The target is ferrous iron transport protein A from Burkholderiales: MRPEVSVPVTLDDALLRQPLQVDGIDVTGAPPEWATWLSDIGFVPGERVMLLHRAAMGGDPLVARIGLSTFALRRAEAACIQVSVPAGA

The starting binder is a 121-residue nanobody: QVQLQESGGGLVQPGGSLRLSCAASGRTLSRINVSWFRQAPGKEREFVAVARGGPFPPFYADSVQGRFTVSRDDAKNTVYLQMNSLKPEDTAVYYCAILLGDEDDGVYEYWGQGTQVTVSS

Structure prediction before any mutation:
């Protein structure tokens, strides 16, 4: 049996290879244009997302799978992406 | 099948410049993130830079910030790494890489064969 893990609220705190879904984008404290930029590359509510890679010291970059694409993100950008475990998990 | 090929490596003196190329076949690189990594003998592979899709600017490892620049030429399906003010510490094999998802939540990794950069007096 797999131990229970905390459900992350933002992508920058996700476990590697954990299947998640995007809930939305929150750019409070970040450049507001990032909301449009992130949604345009695929971070939209309901889309599947998974953190694939994190730098050795937990810094930049993070690499996420989003739908059928991948994208390299800074921690600050990933922190804007709200995520949850998909229903039925 | 996606294939990546690096070129442009060589021997250069400290303070010199080189421009590396990452050319792709089998897939258009536009809008795809293309990352550069490097590995010195006996060390772990480390991130260098990424050319990102969309309006996102590229970003760089702290060790190369201000000295290296990535760019892309979509007409040639090629991404470049311009390396200026080279130091002996930059000596490594340089790789480009892309990661693509599949429909089954898997990921395909595509790496080039690498190109050697040697910076010595």
């Amino acid at each position: 049996m797999r131990p229970e893990v905390s459900v992350p609220v933002t992508l920058d705190d996700a476990l590697l290879r954990q299947p998640l879904q995007v809930d939305g984008i929150d750019v409070t404290g970040a450049p507001p244009e990032w909301a449009t930029w992130l949604s345009d590359i695929g971070f939209v509510p309901g889309e599947r997302v998974m953190l694939l890679h994190r730098a050795a010291m937990g810094g930049d970059p993070l690499v996420a799978r989003i739908g059928l694409s991948t994208f390299a993100l800074r921690r600050a950008e990933a922190a804007c992406i709200q995520v949850s475990v998909p229903a039925g998990a | 099948q996606v294939q990546l090929q690096e070129s442009g490596g060589g021997l250069v003196q400290p303070g010199g410049s080189l421009r590396l190329s990452c050319a792709a076949s089998g897939r258009t690189l536009s809008r795809i993130n293309v990352s550069w990594f490097r590995q010195a003998p006996g060390k772990e592979r480390e991130f260098v830079a990424v050319a990102r899709g969309g309006p996102f600017p590229p970003f760089y490892a702290d060790s190369v910030q201000g000295r290296f620049t990535v760019s892309r030429d979509d007409a040639k399906n090629t991404v470049y790494l311009q390396m200026n003010s080279l130091k002996p510490e930059d000596t490594a094999v340089y790789y480009c890489a892309i990661l693509l998802g599949d429909e089954d939540d898997g990921v395909y990794e595509y790496w080039g064969q690498g190109t050697q950069v040697t910076v010595s007096s």

The site combines a helical patch (Trp34, Trp37, Leu38, Ile41, Glu77) with strands carrying Leu52, Val63, Arg65 and the run from Ser69 to Leu73, bordered by loop residues Pro61 and Arg74. Numbering is sequential along each chain, with no antibody scheme, and every mutation is in the binder. All structures and outcomes here come from computation, not from measurement.

What do p.Pro58Phe and p.Phe59Ile do together in CDR2? Pro58 has no stable contact, while Phe59 lies against target Pro61, Ala72, Leu73 and Arg74.

Result: Computed binding goes up sharply, and this becomes the working design. Ile59 keeps target Pro61 and Arg74, Phe58 grazes Arg74, and binder Asn33 gains a hydrogen bond to the target's Ala72 backbone. A smaller residue at 59 may let the binder settle better, though the two effects cannot be separated.

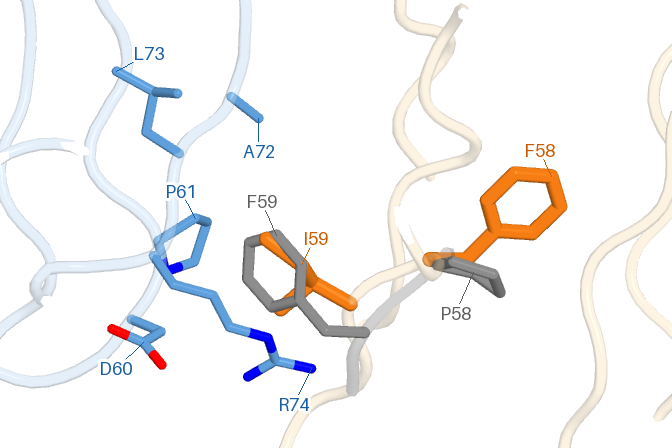
The p.Pro58Phe and p.Phe59Ile mutations near target Pro61 and Arg74, with old side chains gray, new ones orange and target residues blue. These views use one predicted model apiece and draw its polar contacts as dashes; only those that persist from model to model count as bonds in the text.

How does p.Asn33Ala fare in CDR1? Asn33 touches target Phe71 and hydrogen-bonds to the Ala72 backbone.

Result: The variant is predicted to bind more weakly. Alanine only brushes target Ala72, and losing the polar side chain's bond is the likely cost.

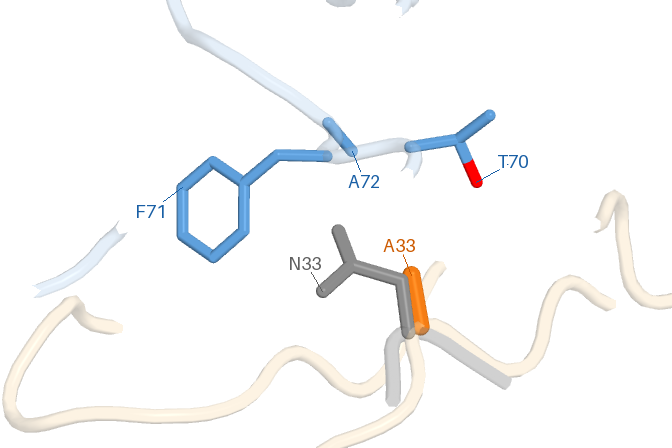
The p.Asn33Ala mutation beside target Phe71 and Ala72.

What happens with p.Arg52Lys in CDR2? Arg52 rests on target Phe71 and Ala72, hydrogen-bonds to the Ala72 backbone and forms a salt bridge with Glu77, despite the positive Arg74 nearby.

Result: Computed binding drops steeply, and no reliable pose emerges. Lysine keeps the charge but probably cannot match the several bonds of arginine's flat guanidinium group.

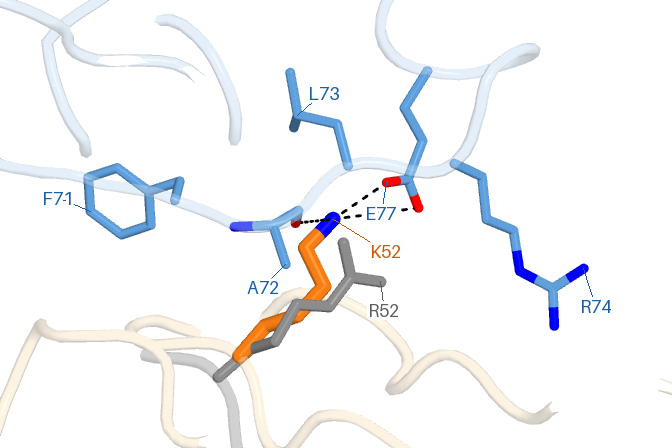
The p.Arg52Lys mutation near target Phe71, Ala72 and Glu77.

What about p.Ile59Tyr with p.Gly106Asp? Ile59 contacts target Pro61 and Arg74, and the backbone of Gly106, in CDR3, bonds to target Arg65.

Result: By the model, this pair is far less likely to bind, and its placement is uncertain. Tyrosine may be too bulky, or the loop may need glycine's flexibility.

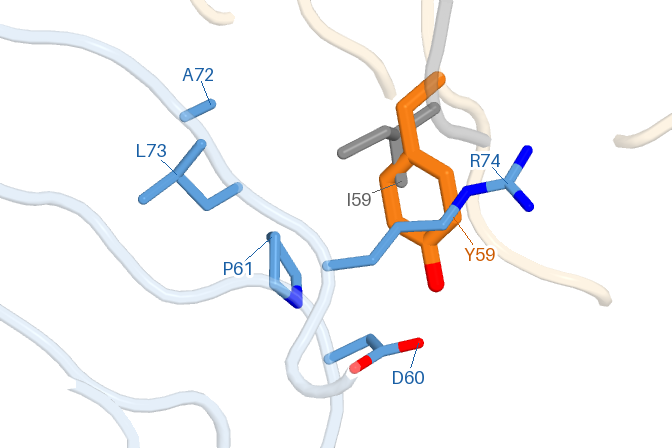
The p.Ile59Tyr mutation near target Pro61 and Arg74.

How do p.Gly53Trp and p.Asp105Met change things? Gly53, in CDR2, skims target Phe71. Asp105, in CDR3, pairs with target Arg48 and touches Met50.

Result: The pair is predicted to boost binding and is carried forward. Trp53 lies on target Ile41 and Phe71, and Met105 on Arg48, Met50 and Arg65. Binder Phe56 also reaches target Trp34, while Asn33 loses its hydrogen bond. Added nonpolar contact from either mutation plausibly outweighs the lost polar bonds.

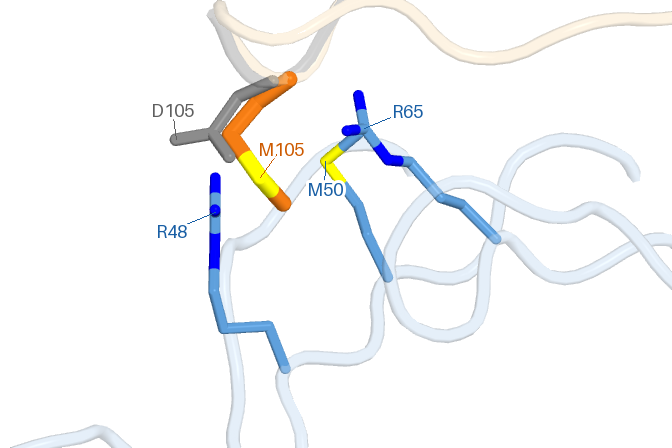
The p.Asp105Met mutation among target Arg48, Met50 and Arg65.

What does p.Asp102Tyr do in CDR3? Asp102 bonds to target Arg65 through its own backbone.

Result: Computed binding holds about level, so the working design stays. Tyr102 makes the same bond, and binder Met105 adds one like it. A backbone contact presumably depends little on the side chain.

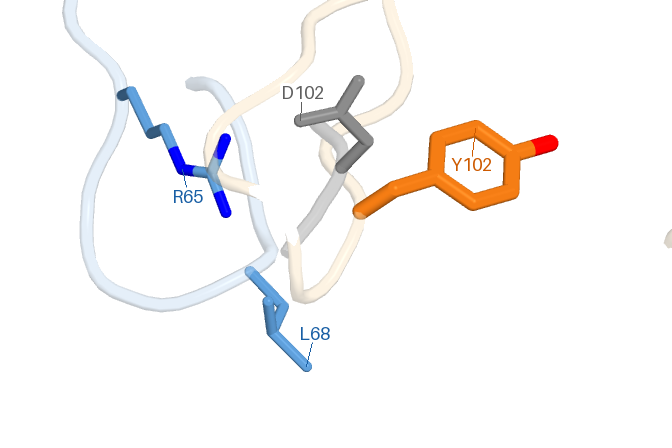
The p.Asp102Tyr mutation near target Arg65 and Leu68.

What follows from p.Ile59Glu with p.Met105Gly? Ile59 sits against target Pro61 and Arg74, and Met105 against Arg48, Met50 and Arg65.

Result: The variant is predicted to bind much more weakly. Glu59 forms a salt bridge with target Arg74 but approaches the negative Glu77, and Gly105 retains only a trace of contact with Met50. Repulsion, lost packing or both could be responsible.

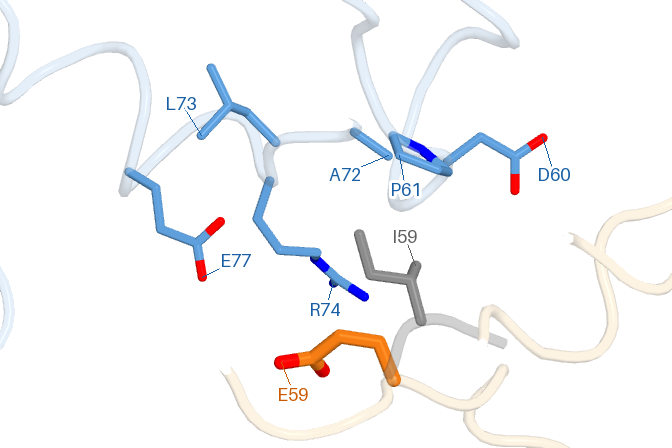
The p.Ile59Glu mutation near target Arg74 and Glu77.

What is the effect of p.Gly101Asp? This CDR3 glycine lightly touches target Arg65, Leu68 and Thr70.

Result: Predicted binding is essentially unchanged, and the mutation is left behind. Asp101 gains a salt bridge to target Arg65, but binder residues 102 and 106 lose their backbone bonds to it, and Met105 leaves target Met50. The gains and losses seem to cancel.

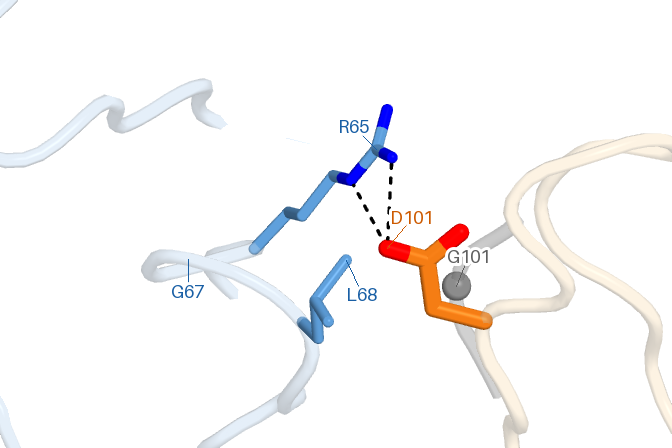
The p.Gly101Asp mutation beside target Arg65.

How do p.Pro55Leu and p.Gly101Ala fare? Pro55, in CDR2, rests on target Trp37, and Gly101 makes only glancing contacts.

Result: By the model, binding is about as likely as before, and neither is kept. Leu55 still meets target Trp37 and Ala101 touches Arg65, but binder Phe56 loses target Leu38, Phe71 and Glu77. This may be another even trade.

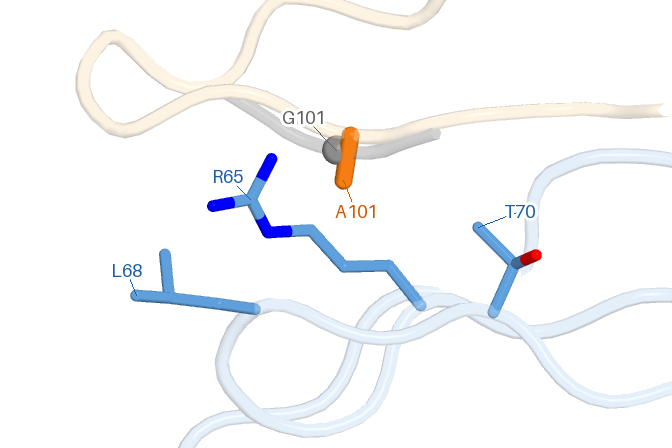
The p.Gly101Ala mutation near target Arg65, Leu68 and Thr70.

What if p.Trp53Gly and p.Ile59Phe restore two starting residues? Trp53 covers target Ile41 and Phe71, and Ile59 contacts Pro61 and Arg74.

Result: Computed binding falls a long way. Gly53 gives up nearly all the tryptophan's contact, while Phe59 adds target Leu73. The loss fits the earlier gains at these positions without showing which matters more.

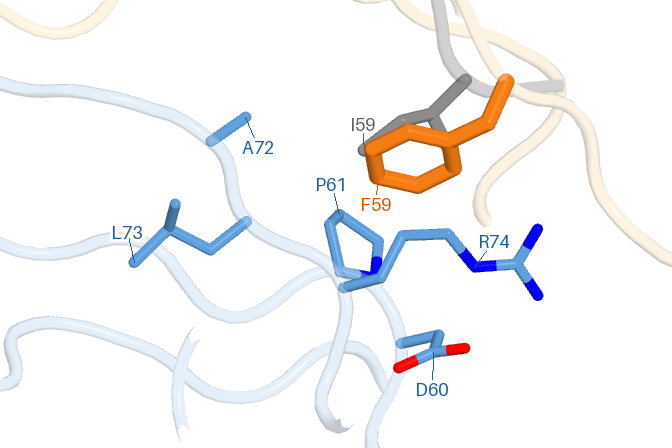
The p.Ile59Phe mutation near target Pro61, Leu73 and Arg74.

What do p.Arg52Ser and p.Leu99Val do? Arg52 links target Phe71, Ala72 and Glu77. Leu99, in CDR3, touches target Val63 and Thr70 and bonds to Thr70 through its backbone.

Result: The pair is predicted to diminish binding greatly, leaving no trustworthy pose. Given the lysine variant, losing arginine is the leading suspect, though valine may contribute.

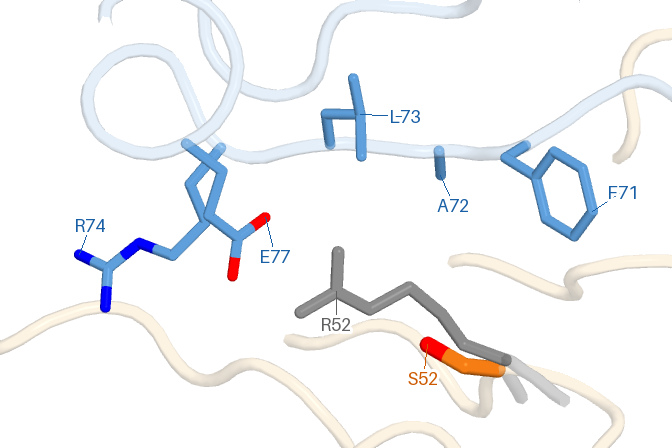
The p.Arg52Ser mutation near target Phe71, Ala72 and Glu77.

How does p.Asn33Ala behave in the present working design? Asn33 now only touches target Phe71.

Result: Computed binding goes up, and the mutation is adopted. Ala33 stays on Phe71, and the backbones of binder Ala33 and Arg31 bond to the target's Thr70 backbone. Binder Trp53 also bonds to that backbone and reaches target Ser69, while Leu99 lets go of Thr70 and Asp102 loses its bond to Arg65. With asparagine's hydrogen bond already gone, shrinking it probably costs little and lets CDR1 approach the strand. The same mutation can thus have opposite effects in different surroundings.

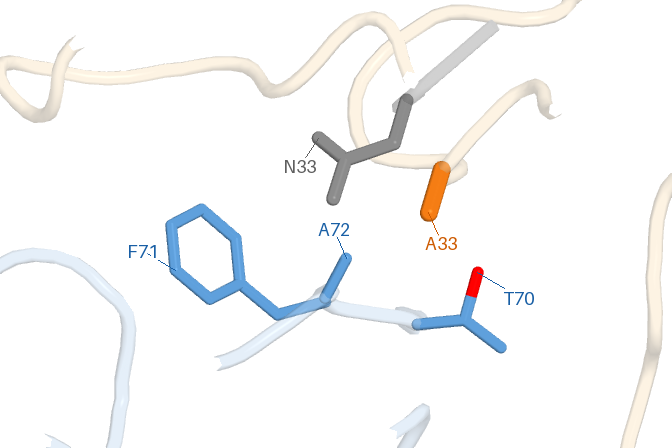
The p.Asn33Ala mutation beside target Thr70 and Phe71.

What comes of p.Ile59Asp with p.Leu99Thr? Ile59 now contacts just target Arg74, and Leu99 lies on target Leu52, His53 and Val63.

Result: The model makes this variant far less likely to bind. Asp59 pairs with target Arg74 but sits near Glu77, and Thr99 loses Leu52. New contacts appear elsewhere, yet CDR1's backbone bonds to target Thr70 vanish, suggesting that one or both mutations shift the binder.

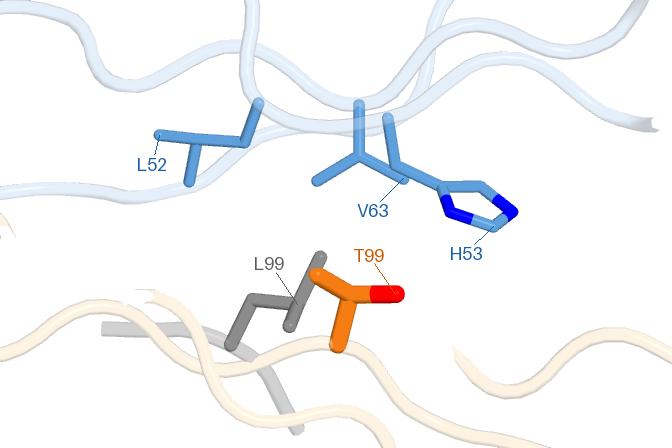
The p.Leu99Thr mutation near target Leu52, His53 and Val63.

What does p.Ile59Leu do alone? Ile59 leans on target Arg74.

Result: Much weaker binding is predicted. Leu59 touches the same arginine and binder Asp102 regains its bond to target Arg65, so the contacts do not explain the drop. The two side chains are isomers, which points to shape.

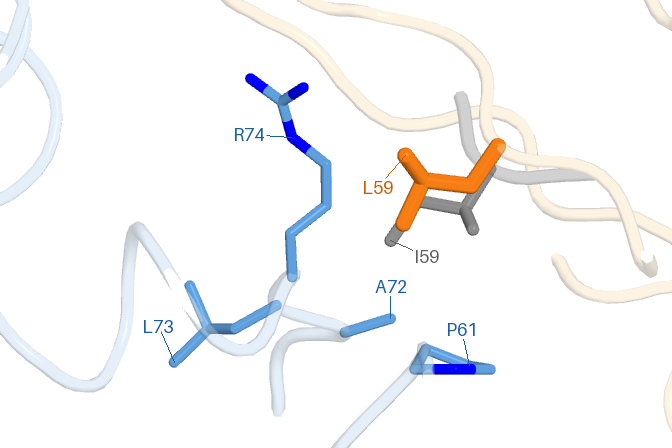
The p.Ile59Leu mutation beside target Arg74.

And p.Ile59Val? It removes one carbon from the side chain that meets target Arg74.

Result: Computed binding goes down, and isoleucine stays. Val59 keeps the contact, and binder Trp53 adds one with target Thr70. Valine shares isoleucine's branching next to the backbone, which may explain why it costs less than leucine.

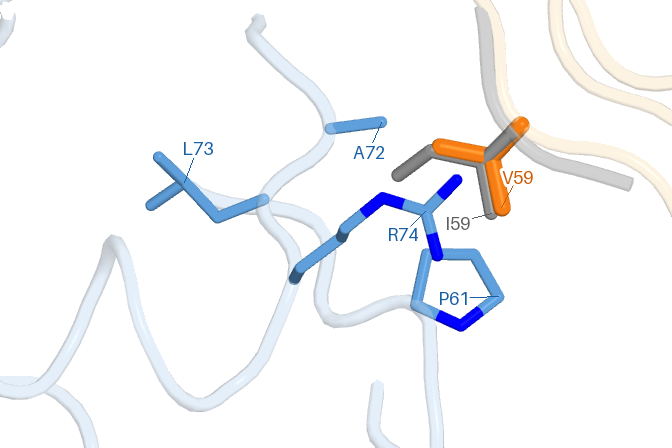
The p.Ile59Val mutation beside target Arg74.

How do p.Trp53Phe and p.Ile59Phe fare together? Trp53 touches target Ile41, Ser69 and Phe71 and bonds to the Thr70 backbone, while Ile59 meets Arg74.

Result: The variant is predicted to bind far more weakly. Phe53 lacks tryptophan's hydrogen-bond donor and keeps only target Phe71. Phe59 spreads across target Asp60, Pro61, Ala72, Leu73 and Arg74, but CDR1's bonds to Thr70 disappear. Either change could be pulling the binder off that strand.

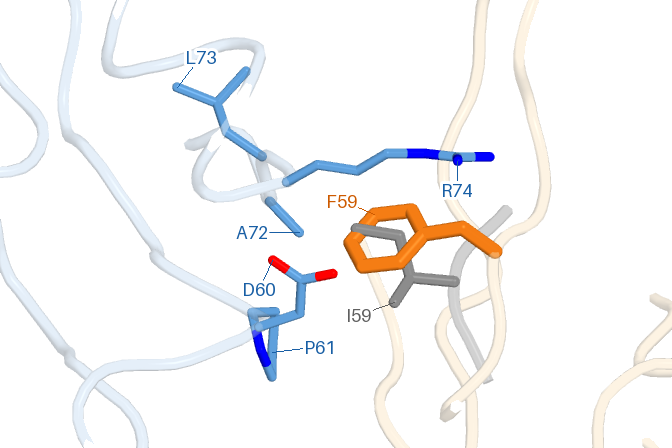
The p.Ile59Phe mutation among target Asp60, Pro61, Ala72, Leu73 and Arg74.

The best design carries p.Asn33Ala, p.Gly53Trp, p.Pro58Phe, p.Phe59Ile and p.Asp105Met. It has a confidently modelled interface and is predicted to bind much more tightly than the start.

Its sequence is: QVQLQESGGGLVQPGGSLRLSCAASGRTLSRIAVSWFRQAPGKEREFVAVARWGPFPFIYADSVQGRFTVSRDDAKNTVYLQMNSLKPEDTAVYYCAILLGDEDMGVYEYWGQGTQVTVSS

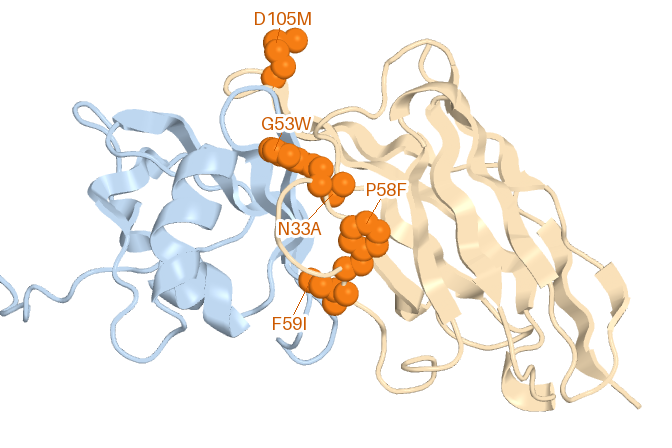
The final complex, with the target pale blue, the binder pale orange and the mutated side chains as orange spheres.

For this target, the predictions favor a binder that grips the strand from Thr70 to Ala72 and covers the neighbouring helical patch. In the binder, that means Arg52 reaching target Ala72 and Glu77, with Trp53, Pro55 and Phe56 supplying nonpolar surface against target Trp37, Ile41 and Phe71. Once Trp53 and Met105 are present, a small residue at 33 is preferred, with CDR1's backbone bonding to target Thr70. Position 59 favors isoleucine against target Arg74, while Leu99 and Val107 provide hydrophobic contact around target Leu52. Binder positions 101 and 102 appear tolerant, and Phe58 and Met105 end up without steady contacts.

The predictions argue against replacing Arg52, even with lysine, and against exchanging Ile59 for its close relatives. Aromatic or acidic residues at 59 and smaller ones at 53 also fare badly, though only tested alongside other changes. No added salt bridge comes with a predicted gain.